A methionine on one of the target's helices sits in the middle of this site, with lysines and acidic residues around it and a phenylalanine on a nearby loop. The target is the ABC-three component systems C-terminal domain-containing protein from an unclassified Mesorhizobium (possibly just one domain of it), and the binder is a 66-residue minibinder. Nothing was measured in a lab: all structures and outcomes are computed predictions.

Target: MSQVAVLIEKLNAQIQSGEQVDSFIDALQMFVDHREDEEIVGLEDKLAYVGRSDEIKSALKKKELFQKKLMALEPFSSAQKIFAIFLSRIHEVFEAHIMHNGQALDRTSVECVVEEKIINPTIAEIDASVGSDHLLITHTLIKGMIFWLADRCWVRWH

Starting binder: SRDARVAAWIDRNEDRLRALARDLGMTDEEIDRWLAFRRAKPIETGLQILRDLLPDRAEEIDAVLQ

The starting design is the first lead. Its L24, M26, W34 and L53 surround that methionine, target M71, while its T45 and I49 cover target F24 and V32. Binder R38 and D52 form salt bridges with target E74 and R152, respectively.

Bottom line on K41H/T45S: poorer predicted binding. In the binder's loop, H41 rests against target D22 as the lysine did. On helix 3, S45 keeps the hydrogen bond to target Q29 but, lacking threonine's methyl, stops packing against F24, Q29 and V32. Either edit could be responsible.

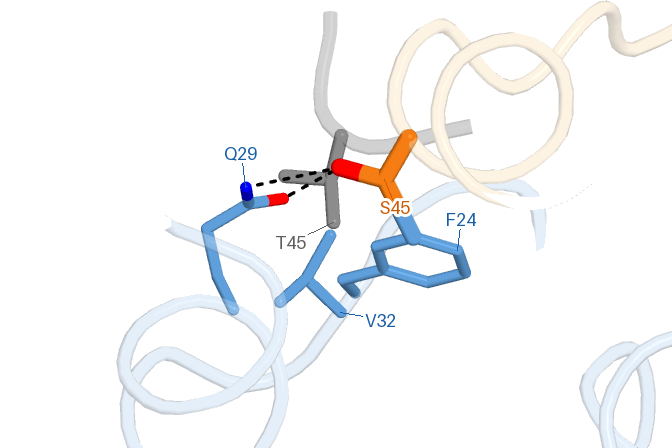
T45S beside target F24, Q29 and V32, with the old side chain gray, the new one orange and target residues blue. Each close-up shows one of several predicted models, with close polar atoms joined by dashes; a bond that most other predictions lack is treated as absent in the text.

Introducing L24R/T45W into the binder decreases its predicted affinity, and the mutant has no reliable pose. Binder L24, on helix 1, lay against target E64, K68 and M71. Arginine there may repel K68, and tryptophan may be too big for the threonine's spot beside target F24.

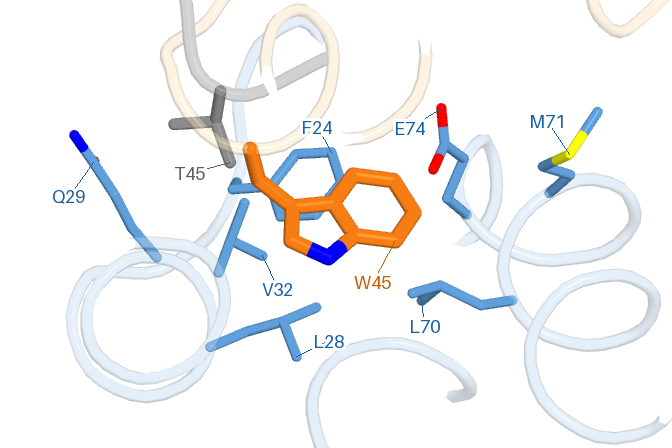
T45W, laid onto the earlier pose, among target F24, Q29, V32 and M71.

L24V/T45S/G46I, when placed in the current lead, shifts predicted binding strongly for the better. The pose moves, and helix 3 gains a side chain, I46, that reaches target F24 and E74 where glycine had no steady contact. Binder V24 lies against target K68 and K69, S45 touches F24 and hydrogen bonds to Q29, and binder D23 gains a salt bridge to K68. Binder L20 now meets target M71, whose backbone accepts a hydrogen bond from binder W34. Filling a gap with isoleucine is an appealing explanation, but no edit is isolated. All three carry forward.

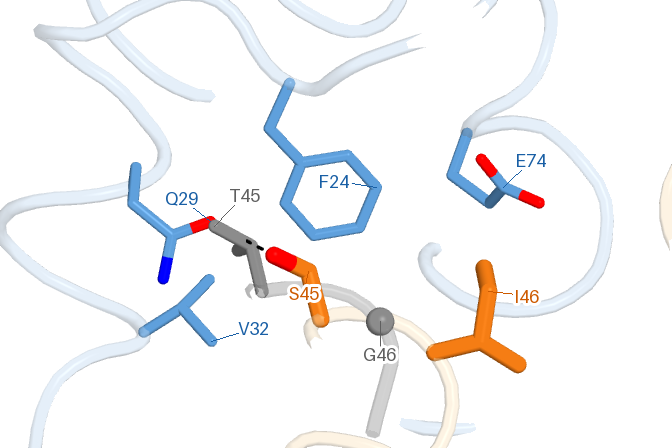
T45S/G46I with target F24, Q29, V32 and E74.

The K41H/Q48R mutant is predicted to bind the target worse. Binder H41 loses the salt bridge that K41 now makes with target D22, as expected of a mostly neutral side chain. On helix 3, R48 still touches target V32 but gives up glutamine's hydrogen bonds to Q29 and D33. Both losses could matter.

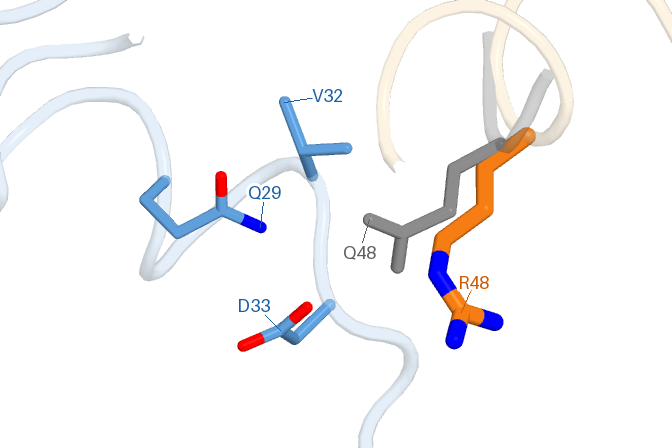
Q48R with target Q29, V32 and D33.

E30L/L50D/L53I leaves the binder's modelled hold far looser than the current lead's, with no trustworthy pose. Previously, binder E30 hydrogen bonded to target H134, binder L50 covered target M71, and binder L53 lay along target Q67 and K68. I suspect the carboxylate next to methionine most, though all three may contribute.

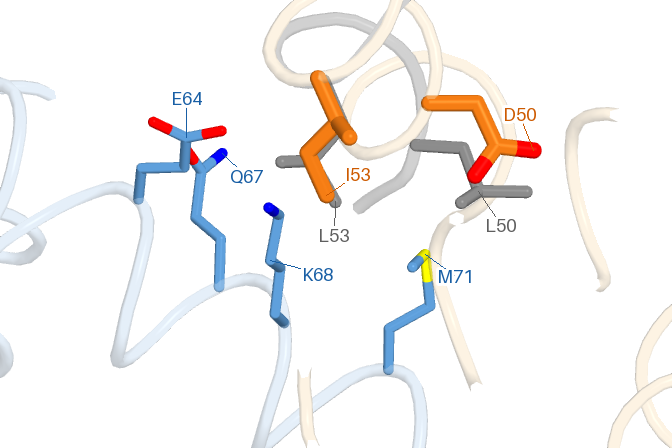
L50D/L53I with target E64, Q67, K68 and M71.

With S45T/Q48E in place, the prediction is that the binder plausibly binds worse. Binder T45 regains packing against target Q29 and V32, but its neighbor I46 loses target F24. Binder E48 drops the hydrogen bonds to target Q29 and D33, perhaps because a carboxylate lacks the amide's donor and repels D33.

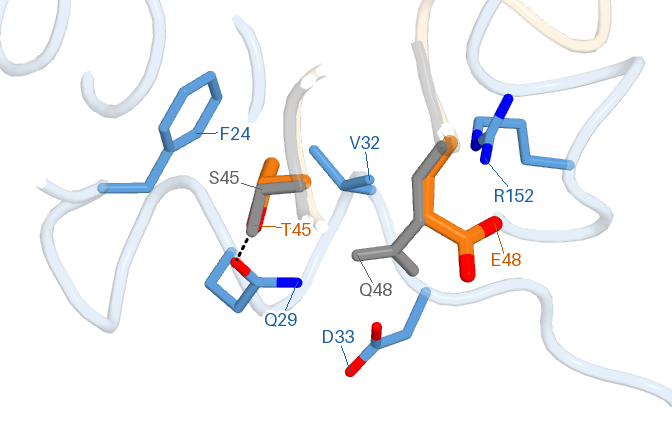
S45T/Q48E with target F24, Q29, V32, D33 and R152.

Bottom line on A21L/D52N: improved predicted binding. On helix 1, alanine only grazed target M71, whereas L21 packs against both M71 and A72. On helix 3, D52 paired with target R152 but sat close to the like-charged D151; N52 hydrogen bonds to D151 instead. Added nonpolar contact and relieved repulsion are both plausible causes, and both edits join the current lead.

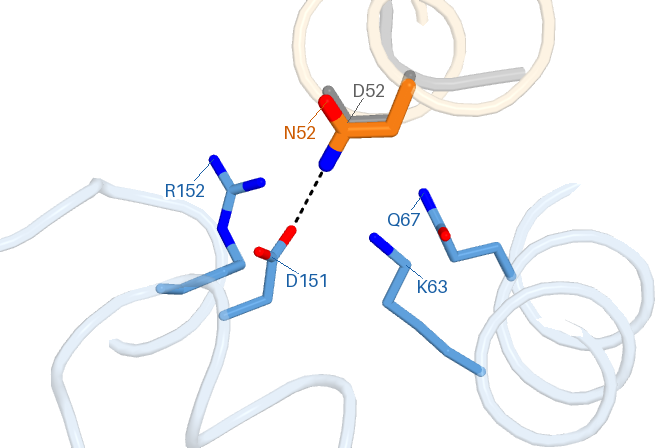
D52N with target K63, Q67, D151 and R152.

Introducing D3N/R57E leaves computed affinity about unchanged. These positions, on helices 1 and 4, make no lasting target contact before or after, which probably explains the indifference to charge. Neither edit is kept.

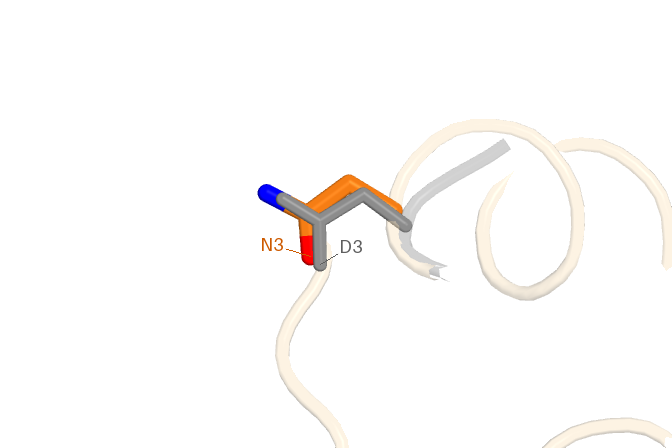
D3N, with no target residue close enough to draw.

L17S/R38E, placed in the current lead, shifts predicted binding sharply for the worse, and no dependable pose emerges. Binder R38, on helix 2, hydrogen bonded to the backbone of target V21 and D22 and paired with E74. Glutamate cannot donate those bonds and would face a like charge. Binder L17 only brushed target M71, but serine there might also weaken the binder's fold.

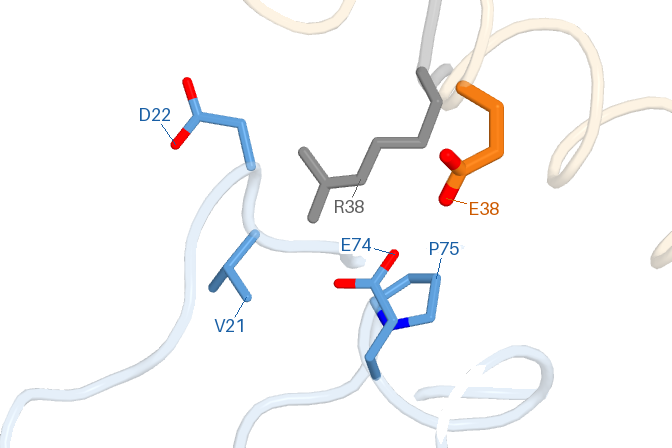
R38E with target V21, D22, E74 and P75.

The W34F mutant is predicted to bind far worse. On helix 2, tryptophan hydrogen bonded to the backbone of target M71 and spread over M71, A72 and P75. Phenylalanine keeps only the M71 packing. Since this is a lone edit, the likely cause is loss of the indole's NH, its larger surface, or both.

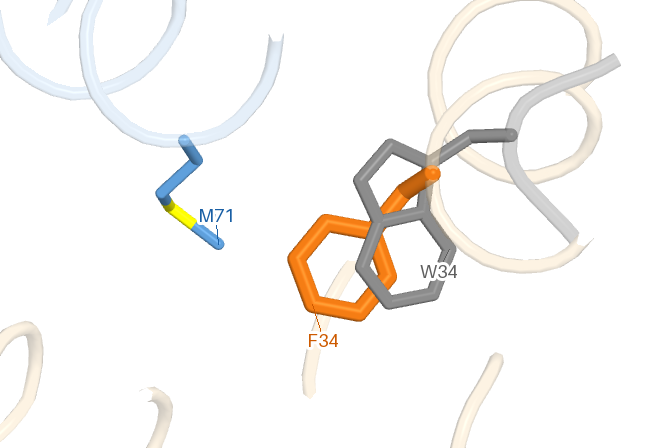
W34F beside target M71, with the old binder laid onto the new pose.

L53Y leaves the predicted hold on the target much looser. The tyrosine, on helix 3, keeps leucine's contacts with target E64, Q67 and K68 and even adds a hydrogen bond to the E64 backbone, while binder W34 loses target A72. The contacts don't explain so large a drop.

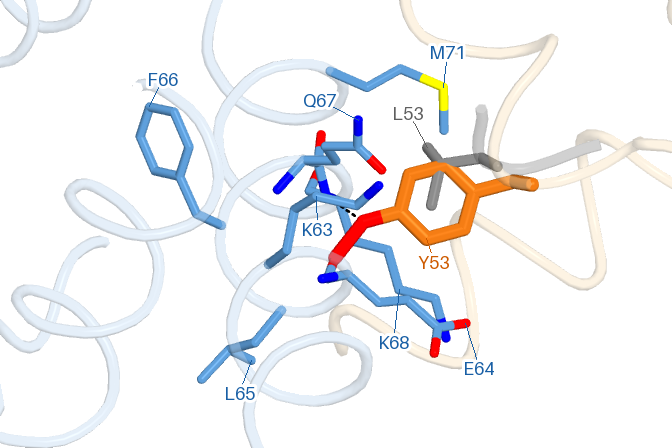
L53Y among target E64, Q67, K68 and M71.

With R38S/Q48E/L50R in place, the binder is expected to bind far worse, and its position becomes uncertain. Serine is probably too short to replace binder R38 at target V21, D22 and E74. Binder E48 would put an acid near target D33, and binder R50 a charge against target M71. The blame can't be divided from this mutant.

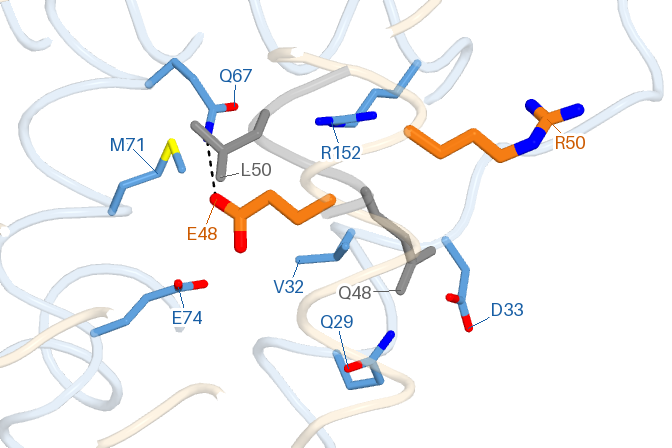
Q48E/L50R with target Q29, V32, D33, M71 and E74.

Bottom line on L50R alone: far poorer predicted binding. Again there is no reliable pose, so replacing the leucine that covers target M71 is enough to do the damage. The spot seems to need nonpolar packing.

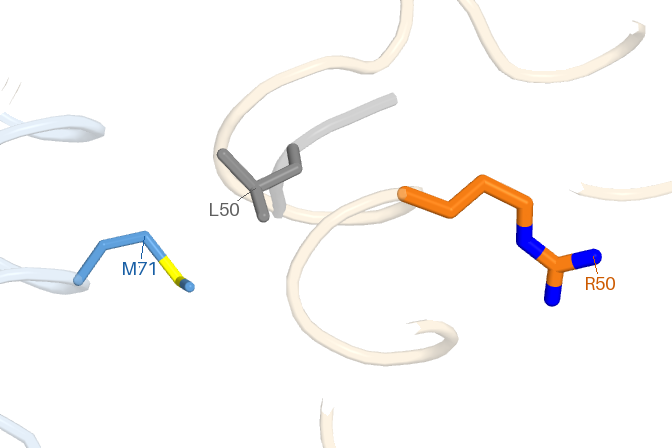
L50R beside target M71.

Introducing D23N/E30D/I43Q greatly decreases predicted affinity. Neutral N23, on helix 1, loses the salt bridge to target K68. The shorter D30, on helix 2, touches target A72 instead of bonding to H134. In the binder's loop, Q43 just skims target F24, where isoleucine packed against S23 and F24. The losses may well add up.

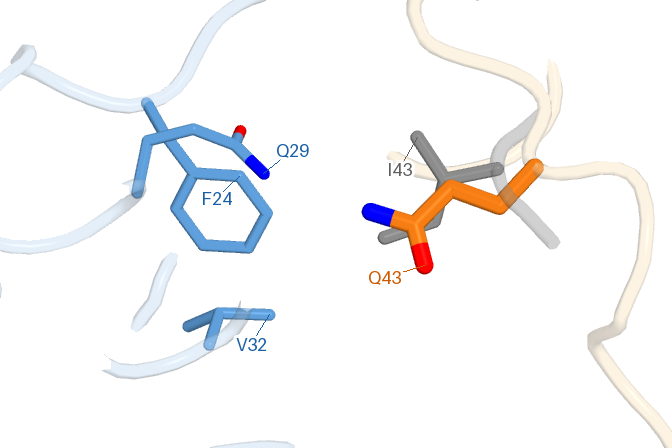
I43Q with target F24, Q29 and V32, the old binder laid onto the new pose.

L50K, placed in the current lead, shifts modelled binding strongly for the worse and leaves no convincing pose. Lysine fares like arginine, suggesting that a long aliphatic stem cannot make up for a charged tip where leucine met target M71.

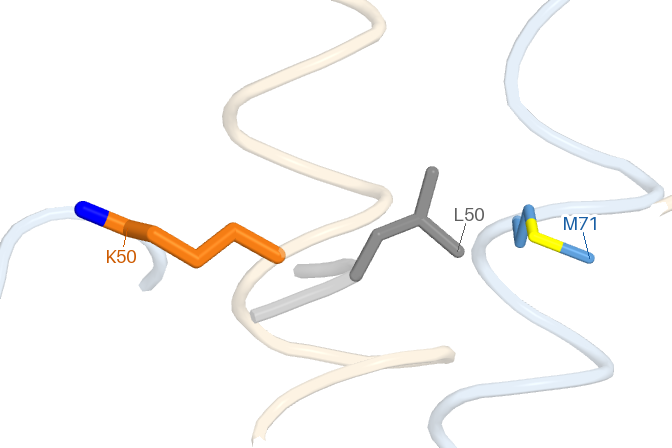
L50K, laid onto the earlier pose, beside target M71.

The I43L/N52K mutant is computed to bind far worse. Binder L43 loses isoleucine's contacts with target S23 and F24, so shape may matter as well as hydrophobicity. Binder K52 leaves target D151 for F24, Q29 and a salt bridge with D33, while helix 1 loses packing against target K68 and K69. The new salt bridge apparently doesn't compensate.

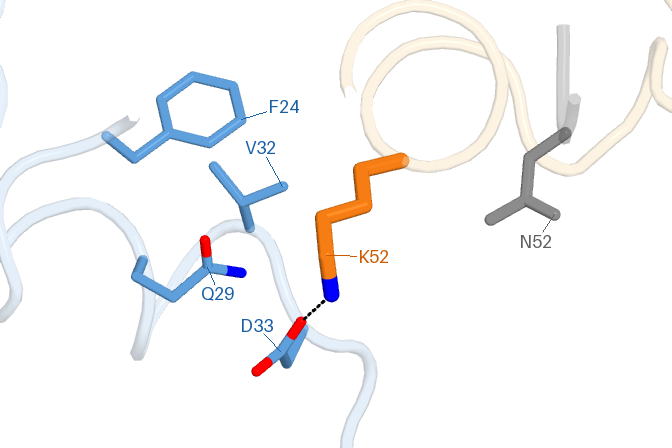
N52K with target F24, Q29, V32 and D33, the old binder laid onto the new pose.

V6I leaves the predicted hold tighter than the current lead's, and it is kept. Neither side chain at this helix 1 position steadily touches the target, so contacts don't explain the gain. Better packing within the binder is one guess.

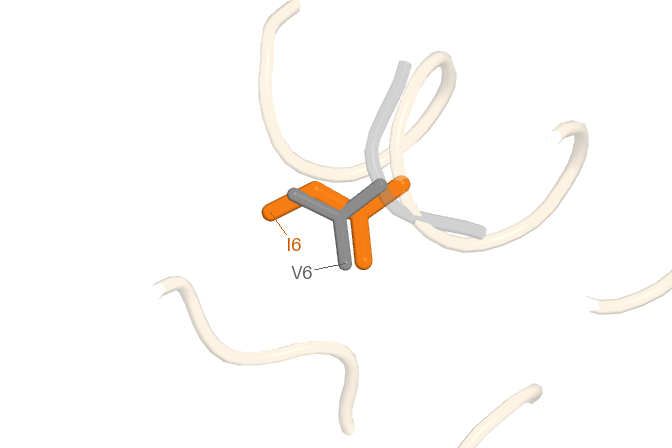
V6I, with no target residue close enough to draw.

The best design overall carries V6I/A21L/L24V/T45S/G46I/D52N. It has a confidently modelled interface and is predicted to bind far better than the start.

Final binder: SRDARIAAWIDRNEDRLRALLRDVGMTDEEIDRWLAFRRAKPIESILQILRNLLPDRAEEIDAVLQ

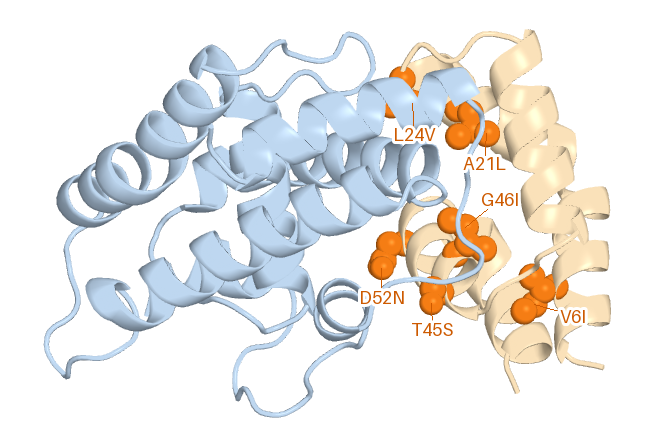
The final complex, target pale blue and binder pale orange, with side chains that differ from the start as orange spheres.

So the predictions favor a nonpolar collar around target M71, built from binder L20, L21, W34, I46 and L50. Single edits make the firmest case for tryptophan at binder position 34 and leucine at 50 and 53, the last lying along target Q67 and K68. Target F24 is covered by binder I43, S45 and I49.

Around that core, on evidence from combined edits, they favor matched polar groups: binder D23 at target K68, binder R38 and K41 at target E74 and D22, binder Q48 at target Q29 and D33, and binder N52 near target D151 and R152 (it bonds to R152 in the final model). They argue against charge at binder position 50, phenylalanine at 34 and tyrosine at 53, and more tentatively against acids at 38 or 48, a bulky ring at 45, and replacing I43.